The starting design is a 94-residue helical minibinder set against the protein component of ribonuclease P from Deferribacter.

Target sequence: MKFTFKKYERIRKKKEFEHVFSSGRWLNSKYVDICYAFGQSRKAGFIVSKKISKKAVIRNKVKRKLREIYRLNKHSLPDNLQLIIVAKKGVDKLKYSDLENEIKTLFNYISDKID

Starting binder sequence: DEDEEEIKKIVRLFAKRIEKAGSDEEKRRLLRSFYQFARALINSGGEPESAKELDKLRKLMRKLLNSDNVEELIEKFFSENFDIDFDEDELDDQ

The two are predicted to dock like this:
């Protein structure tokens, strides 16, 4: 069981975004929203808009936290689940452990809904 | 700005797909997906701004049902509500 986050797991291309957004379901929470869909492999993407902060350094820190949380917790999800996490206001000031707990709760919810 | 460029890419993807929809059913599905994405971005900014922006999004959705100018309408909406400059991304489609 590997806890890496490789380039081929990142959602980067238009086709990859299109698949998740066009076929996915949305889950809303306090500091993140998640769109998720099934595909051929694990994939994750992370969206942090200027509504979170106008400072790129802060948005990059948020993305690094989200990527690390995904990397360490992705195996609680099916191995063919693809998701995009959208950051929400306040996430940049949230402790890592609180953000991780919120995301783990959401991942468990997603897994429980899947037959 | 990499975050802005990523959002522009997604916005243009939706605009192109909605314009090229081959059936009313496909168009409605794409509009629903676009609505959910745009709503998530609006809600990321929090209240009270999100409530006003959601009203604007609802009005945009009604226009998109019968519009030939999907890209222009969508880009204008994101320019006004997310401070995204679509004119600076000449390199986006290379």
């Amino acid at each position: 069981m590997k806890f890496t986050f490789k380039k081929y797991e990142r959602i980067r291309k238009k086709k990859e975004f299109e698949h998740v957004f066009s076929s996915g379901r949305w889950l809303n929470s306090k500091y993140v929203d998640i769109c998720y869909a099934f595909g051929q492999s694990r994939k994750a993407g992370f969206i942090v808009s200027k509504k979170i902060s106008k400072k790129a350094v802060i948005r990059n820190k948020v993305k690094r936290k989200l990527r690390e949380i995904y990397r360490l917790n992705k195996h609680s999800l099916p191995d063919n689940l693809q998701l995009i996490i959208v950051a929400k206001k306040g996430v940049d000031k949230l402790k890592y452990s609180d953000l991780e707990n919120e995301i783990k709760t959401l991942f468990n919810y997603i897994s429980d809904k899947i037959d | 700005d990499e975050d802005e460029e990523e959002i522009k890419k997604i916005v243009r993807l939706f605009a192109k797909r909605i314009e090229k929809a081959g059936s009313d059913e496909e168009k409605r599905r794409l509009l629903r997906s676009f609505y959910q994405f745009a709503r998530a971005l609006i809600n990321s900014g929090g209240e009270p701004e999100s409530a006003k922006e959601l009203d604007k999004l609802r009005k945009l959705m009604r226009k998109l049902l019968n519009s030939d100018n999907v890209e222009e309408l969508i880009e204008k909406f994101f320019s006004e509500n997310f401070d995204i400059d679509f004119d600076e991304d000449e390199l986006d489609d290379q």

The binder's first helix lies along the target's Phe17, Phe21 and Ile47, with its acidic N-terminal end meeting the target's Lys50, Arg59 and Lys63. The second helix crosses the target's Phe21 and Trp26, and the third and fourth reach its Lys51. All structures and outcomes here are computed, so they are plausible forecasts that no experiment has checked.

Each step makes one binder mutation in the baseline, the best design so far.

## Step 1: Q36H

The binder's Gln36, in the second helix, packs against the target's Trp26. Replacing it with histidine is predicted to improve binding, and Q36H enters the baseline.

His36 keeps the same partner, and its flat ring may suit the tryptophan better than a flexible amide does. The interface also resettles: the binder's Glu6 and Leu30 pick up the target's Ile47 and Ser22, while the binder's Ser44 lets go of the target's Lys88 and Lys89.

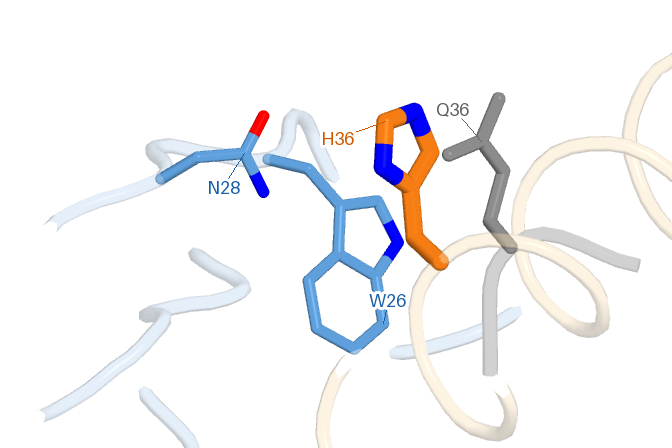
Q36H beside the target's Trp26 and Asn28, with the old side chain gray, the new one orange and target residues blue. Here and below, any dashes link polar atoms that lie close in one sampled model; some don't hold up in repeat predictions, and the text doesn't count them.

## Step 2: I10M

The binder's Ile10 sits in the first helix, against the target's Phe17, Phe21 and Ile47. With methionine here, the design is expected to be a much weaker binder.

Met10 touches the same residues, but the binder's Glu6 and Lys9 lose contacts nearby. A longer, more flexible chain probably fits this hydrophobic patch less well than compact, branched isoleucine.

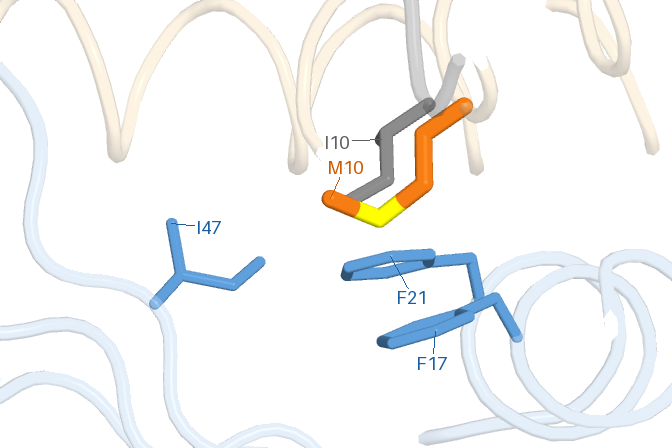
I10M with the target's Phe17, Phe21 and Ile47.

## Step 3: D3W

Near the start of the first helix, the binder's Asp3 forms salt bridges with the target's Arg59 and Lys63. Tryptophan in its place makes the design far less likely to bind, by the model.

The variant has no reliable placement on the target. The mutation removes a negative charge from a basic site and adds a bulky ring, and either could be responsible.

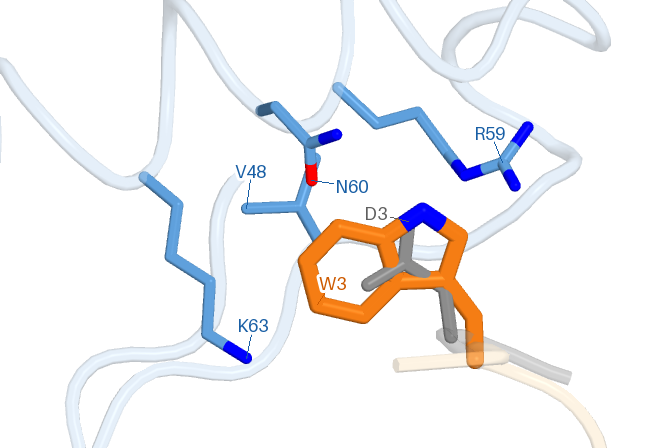
D3W with the target's Val48, Arg59, Asn60 and Lys63.

## Step 4: R29T

The binder's Arg29, in the second helix, donates a hydrogen bond to the backbone of the target's Ser22. A change to threonine leaves predicted binding about the same, so the baseline keeps arginine.

Thr29 only grazes the target's Phe21 and Ser22, while the binder's Ser33 gains packing on that phenylalanine. The hydrogen bond appears dispensable.

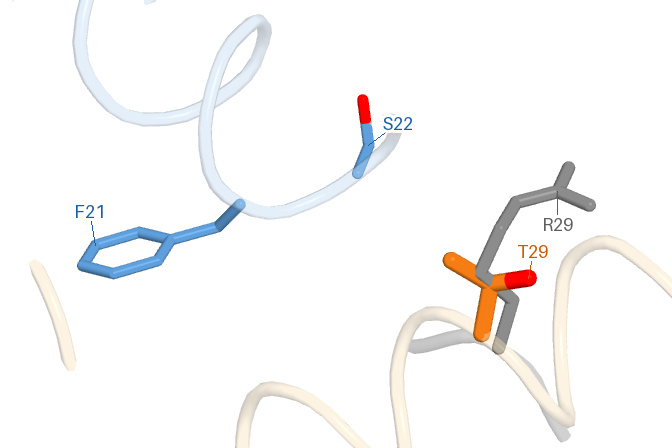
R29T near the target's Phe21 and Ser22.

## Step 5: L41F

Further along the second helix, the binder's Leu41 rests on the target's Val86. Substituting phenylalanine is predicted to impair binding severely.

The model cannot dock this variant with confidence. Both side chains are hydrophobic, so the likely difficulty is shape: a rigid ring may need more room than the site offers.

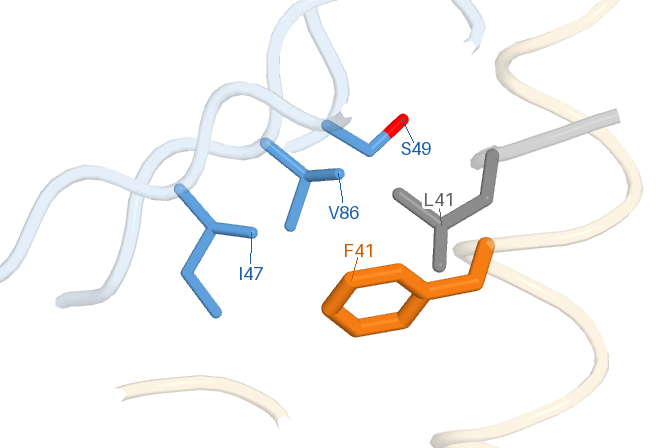
L41F with the target's Ile47, Ser49 and Val86.

## Step 6: H36I

This mutation exchanges the binder's His36, which lies against the target's Trp26, for isoleucine. The result is expected to be a far weaker binder, and histidine stays.

No dependable binding arrangement emerges. Glutamine and histidine both have flat, polar ends, whereas isoleucine is nonpolar and branches close to the backbone. Hydrophobicity alone seems insufficient beside this tryptophan.

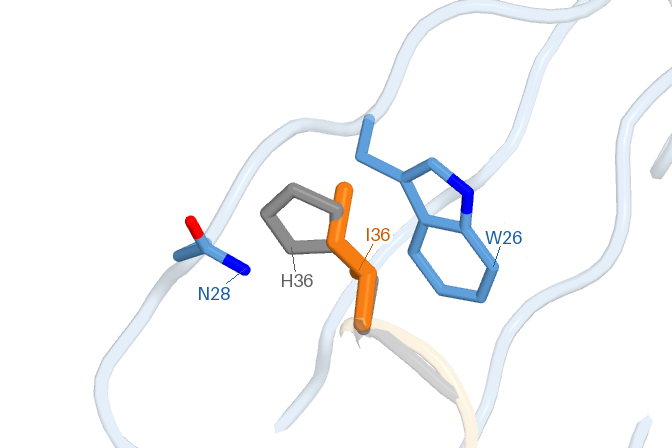
H36I, laid onto the earlier design's pose, with the target's Trp26 and Asn28.

## Step 7: R29E

The binder's Arg29, hydrogen-bonded to the backbone of the target's Ser22, now becomes glutamate. By the model, this design is much less likely to bind.

Glu29 makes no lasting contact, and the binder's neighboring Leu30 loses the target's Ser22. Since threonine is tolerated, the missing hydrogen bond is an unlikely explanation. The negative charge is a better suspect, though the contacts do not show what it disturbs.

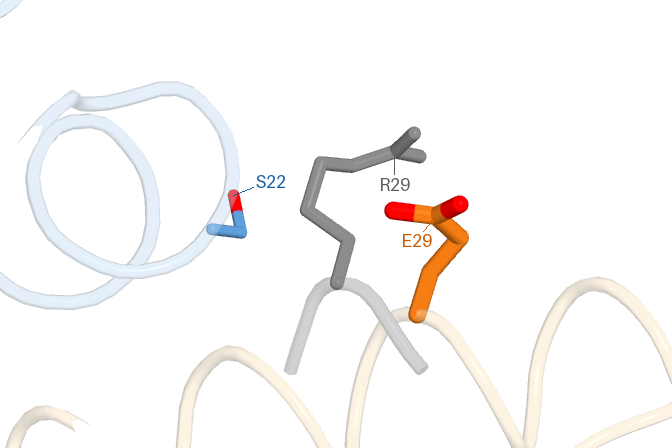
R29E near the target's Ser22.

## Step 8: D3A

Alanine replaces the binder's Asp3, the partner of the target's Arg59 and Lys63. This is predicted to impair binding greatly.

Ala3 touches the target's Val48 instead, and the binder shifts. Its Glu6 takes up the target's Lys63, while its Asp1 loses the target's Lys50. Because a small replacement also fares badly, bulk alone cannot explain step 3; the aspartate's salt bridges probably help position the helix.

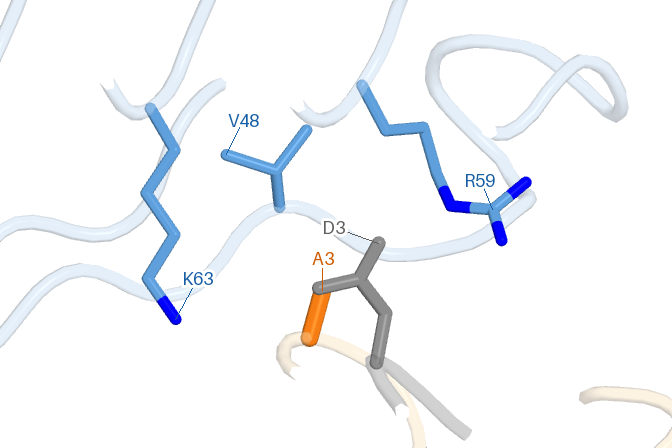
D3A with the target's Val48, Arg59 and Lys63.

## Step 9: K9R

The binder's Lys9, in the first helix, packs on the target's Lys14 and hydrogen-bonds to the backbone of the target's Arg12. With arginine, the design is about as likely to bind as before, by the model, and the baseline is unchanged.

Arg9 forms no persistent contact with the target, which suggests that the lysine's interactions contribute little overall.

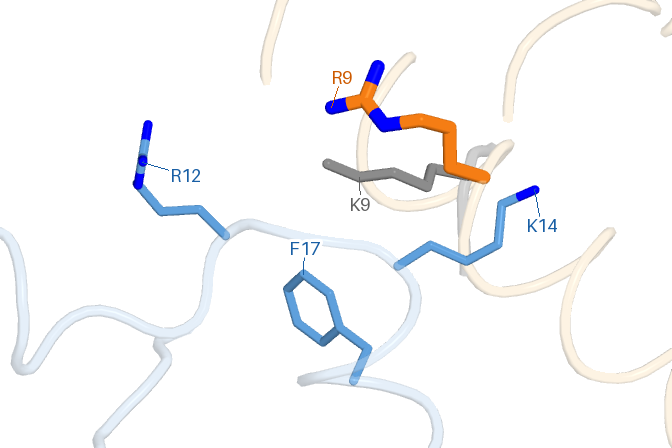
K9R with the target's Arg12, Lys14 and Phe17.

## Step 10: D3E

Here the binder's Asp3, paired with the target's Arg59 and Lys63, is lengthened to glutamate. The variant is expected to be a much weaker binder.

Although the charge is preserved, the model finds no trustworthy pose. One extra methylene may put the carboxylate in the wrong place. Taken together, the substitutions at this position suggest that both charge and reach matter.

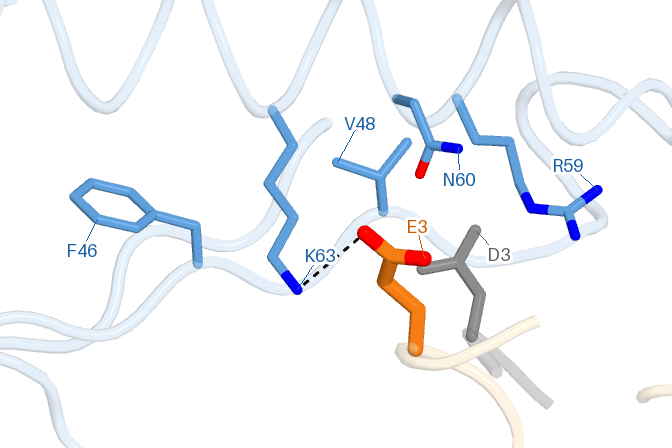
D3E with the target's Phe46, Val48, Arg59, Asn60 and Lys63.

## Step 11: R17N

Late in the first helix, the binder's Arg17 packs against the target's Glu18 and forms a salt bridge with it. Asparagine here is predicted to impair binding, so arginine remains.

Asn17 still hydrogen-bonds to that glutamate, but a short, neutral amide probably cannot replace the charge pairing and packing. Earlier in the helix, the binder's Asp1, Glu6 and Lys9 also lose contacts.

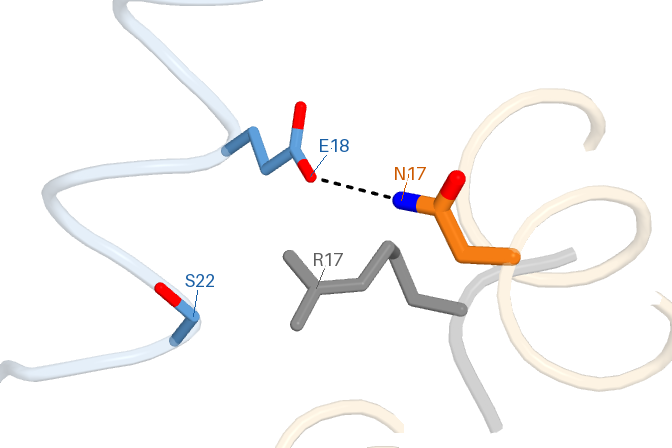
R17N with the target's Glu18 and Ser22.

## Step 12: I7S

The binder's Ile7, in the first helix, packs on the target's Ile47 and Ser49. Serine at this position leaves the design far less likely to bind, by the model.

The variant's placement becomes uncertain. A small, polar side chain would leave the target's Ile47 poorly covered, probably removing a hydrophobic support for the helix.

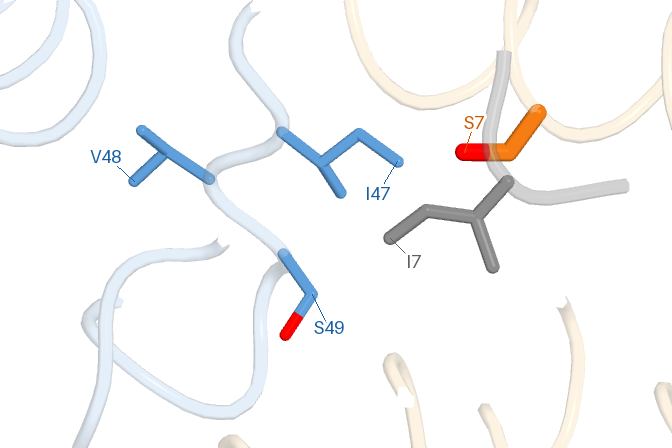
I7S with the target's Ile47, Val48 and Ser49.

## Step 13: E53Y

From the third helix, the binder's Glu53 makes a salt bridge with the target's Lys51. Changing it to tyrosine is predicted to impair binding sharply.

Tyr53 merely brushes the lysine. An aromatic ring can interact favorably with a cation, but here it appears to be a poor substitute for an opposite charge.

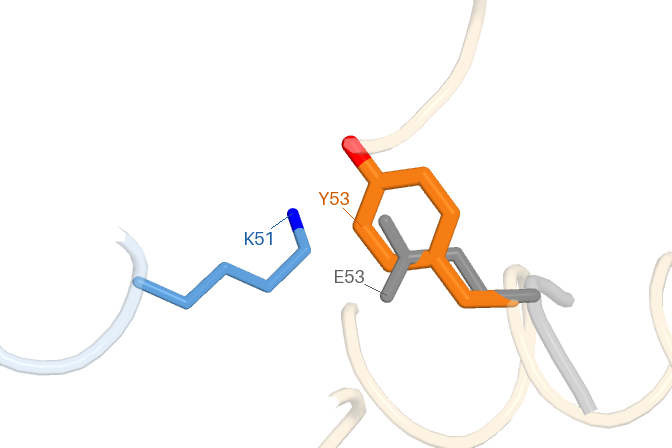
E53Y beside the target's Lys51.

## Step 14: K9M

The binder's Lys9, which contacts the target's Lys14 and the backbone of its Arg12, now becomes methionine. This design is expected to be a stronger binder, and K9M joins Q36H in the baseline.

Met9 gives up the hydrogen bond, keeps the target's Lys14 and adds packing on its Phe17. Lysine and arginine both bring positive charge to an already basic patch. Methionine probably benefits from shedding that charge while extending the hydrophobic contact.

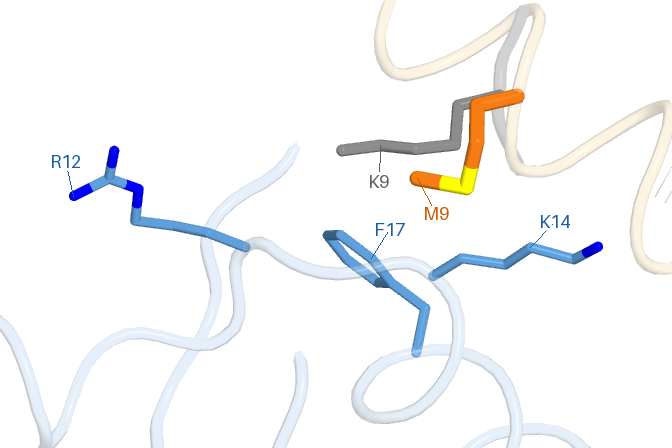
K9M with the target's Arg12, Lys14 and Phe17.

## Step 15: I10M

With Met9 now beside it, the binder's Ile10 is again changed to methionine, at its site against the target's Phe17, Phe21 and Ile47. The mutation is predicted to impair binding heavily, as in step 2.

Met10 keeps the same partners, and this time no contacts are lost elsewhere. The contacts do not explain the penalty, but its recurrence points to a preference for isoleucine's shape.

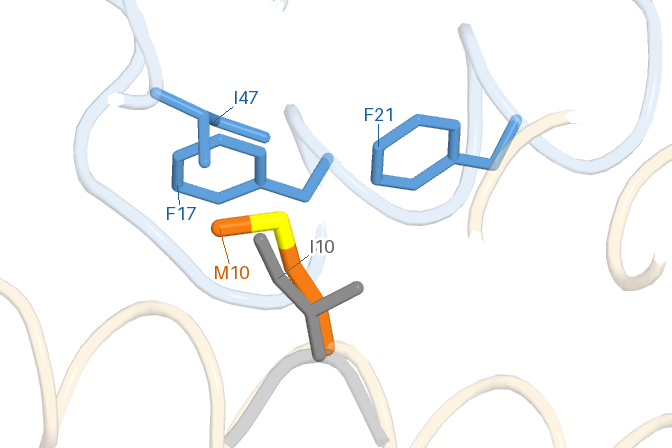
I10M, next to Met9 in sequence, with the target's Phe17, Phe21 and Ile47.

## Step 16: N43L

In the loop after the second helix, the binder's Asn43 packs on the target's Lys88 and Lys89 and hydrogen-bonds to the latter's backbone. With leucine, the design is expected to be neither a stronger nor a weaker binder, and the baseline stands.

Leu43 retains only the target's Lys88. The binder's Ser44 gains packing on the target's Lys51 and Ile52, while the binder's Arg39 approaches the like-charged Lys88. Gains and losses may cancel.

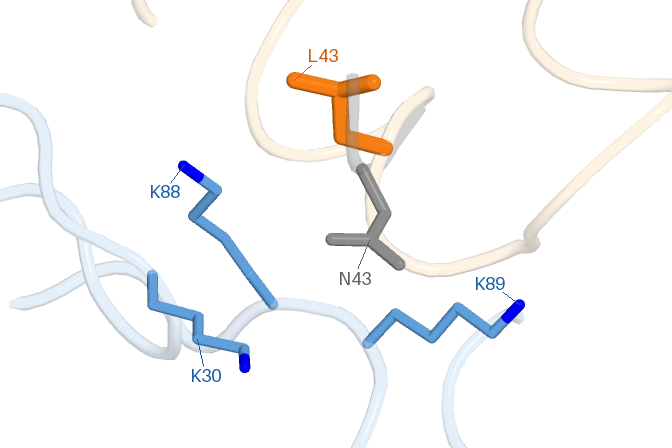
N43L with the target's Lys30, Lys88 and Lys89.

## Step 17: L13M

The binder's Leu13, in the first helix, lies against the target's Lys14, Phe17 and Glu18. Methionine makes little difference to predicted binding, so leucine is kept.

Met13 trades the target's Phe17 for its Phe21 and holds the other contacts. This position seems less particular about hydrophobic shape than position 10.

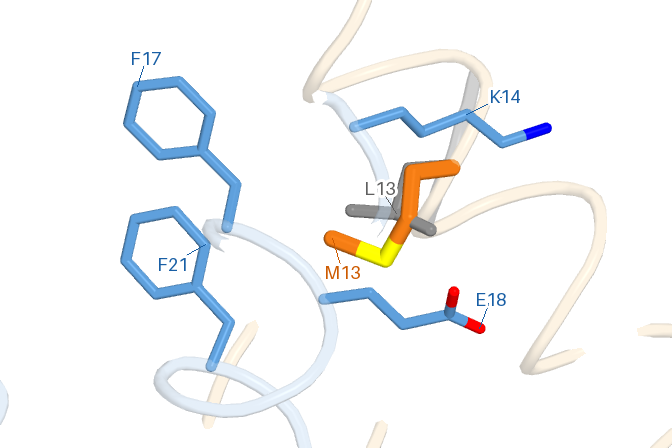
L13M with the target's Lys14, Phe17, Glu18 and Phe21.

## Step 18: L41E

In the current baseline, the binder's Leu41 only lightly touches the target's Ile47, Ser49, Lys51 and Val86. Glutamate here makes the design less likely to bind, by the model, and is not carried forward.

Glu41 hydrogen-bonds to the target's Ser49, but the binder's Ile7, Ala40 and Asn81 lose their contacts with the target's Ile47, Asp33 and Lys51, respectively. A charge probably sits uneasily among these partly hydrophobic surroundings. With step 5, this suggests a site suited to a moderately sized aliphatic chain.

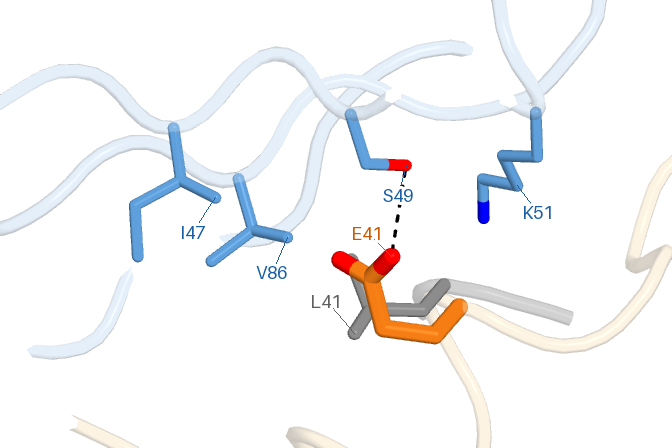
L41E with the target's Ile47, Ser49, Lys51 and Val86.

## The final design and what the target wants

The best design carries Q36H and K9M. It is expected to be a much stronger binder than the starting design, and its interface is modelled with confidence.

Final binder sequence: DEDEEEIKMIVRLFAKRIEKAGSDEEKRRLLRSFYHFARALINSGGEPESAKELDKLRKLMRKLLNSDNVEELIEKFFSENFDIDFDEDELDDQ

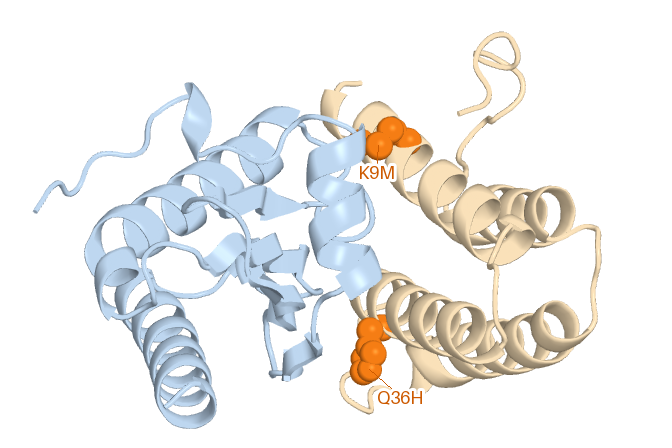
The final complex, with the target pale blue, the binder pale orange and the side chains that differ from the start as orange spheres.

The predictions favor a closely fitted hydrophobic center, with the binder's Ile7 and Ile10 covering the target's Phe17, Phe21 and Ile47. Beside it, binder position 9 does better with uncharged methionine than with lysine or arginine, and position 13 accepts leucine or methionine. On the second helix, histidine is preferred at position 36, against the target's Trp26, and leucine at position 41.

Around that center, they favor complementary charges: the binder's Asp3 facing the target's Arg59 and Lys63, its Arg17 facing the target's Glu18, and its Glu53 facing the target's Lys51. The hydrogen bonds from the binder's Arg29 and Asn43 appear optional.

The changes to avoid, by the model, are breaking those salt bridges, putting serine at position 7 or isoleucine at 36, adding glutamate at 29 or 41, and placing phenylalanine at 41. Even conservative mutations such as D3E and I10M carry large predicted costs, so those sites appear to need a particular length and shape as well as suitable chemistry.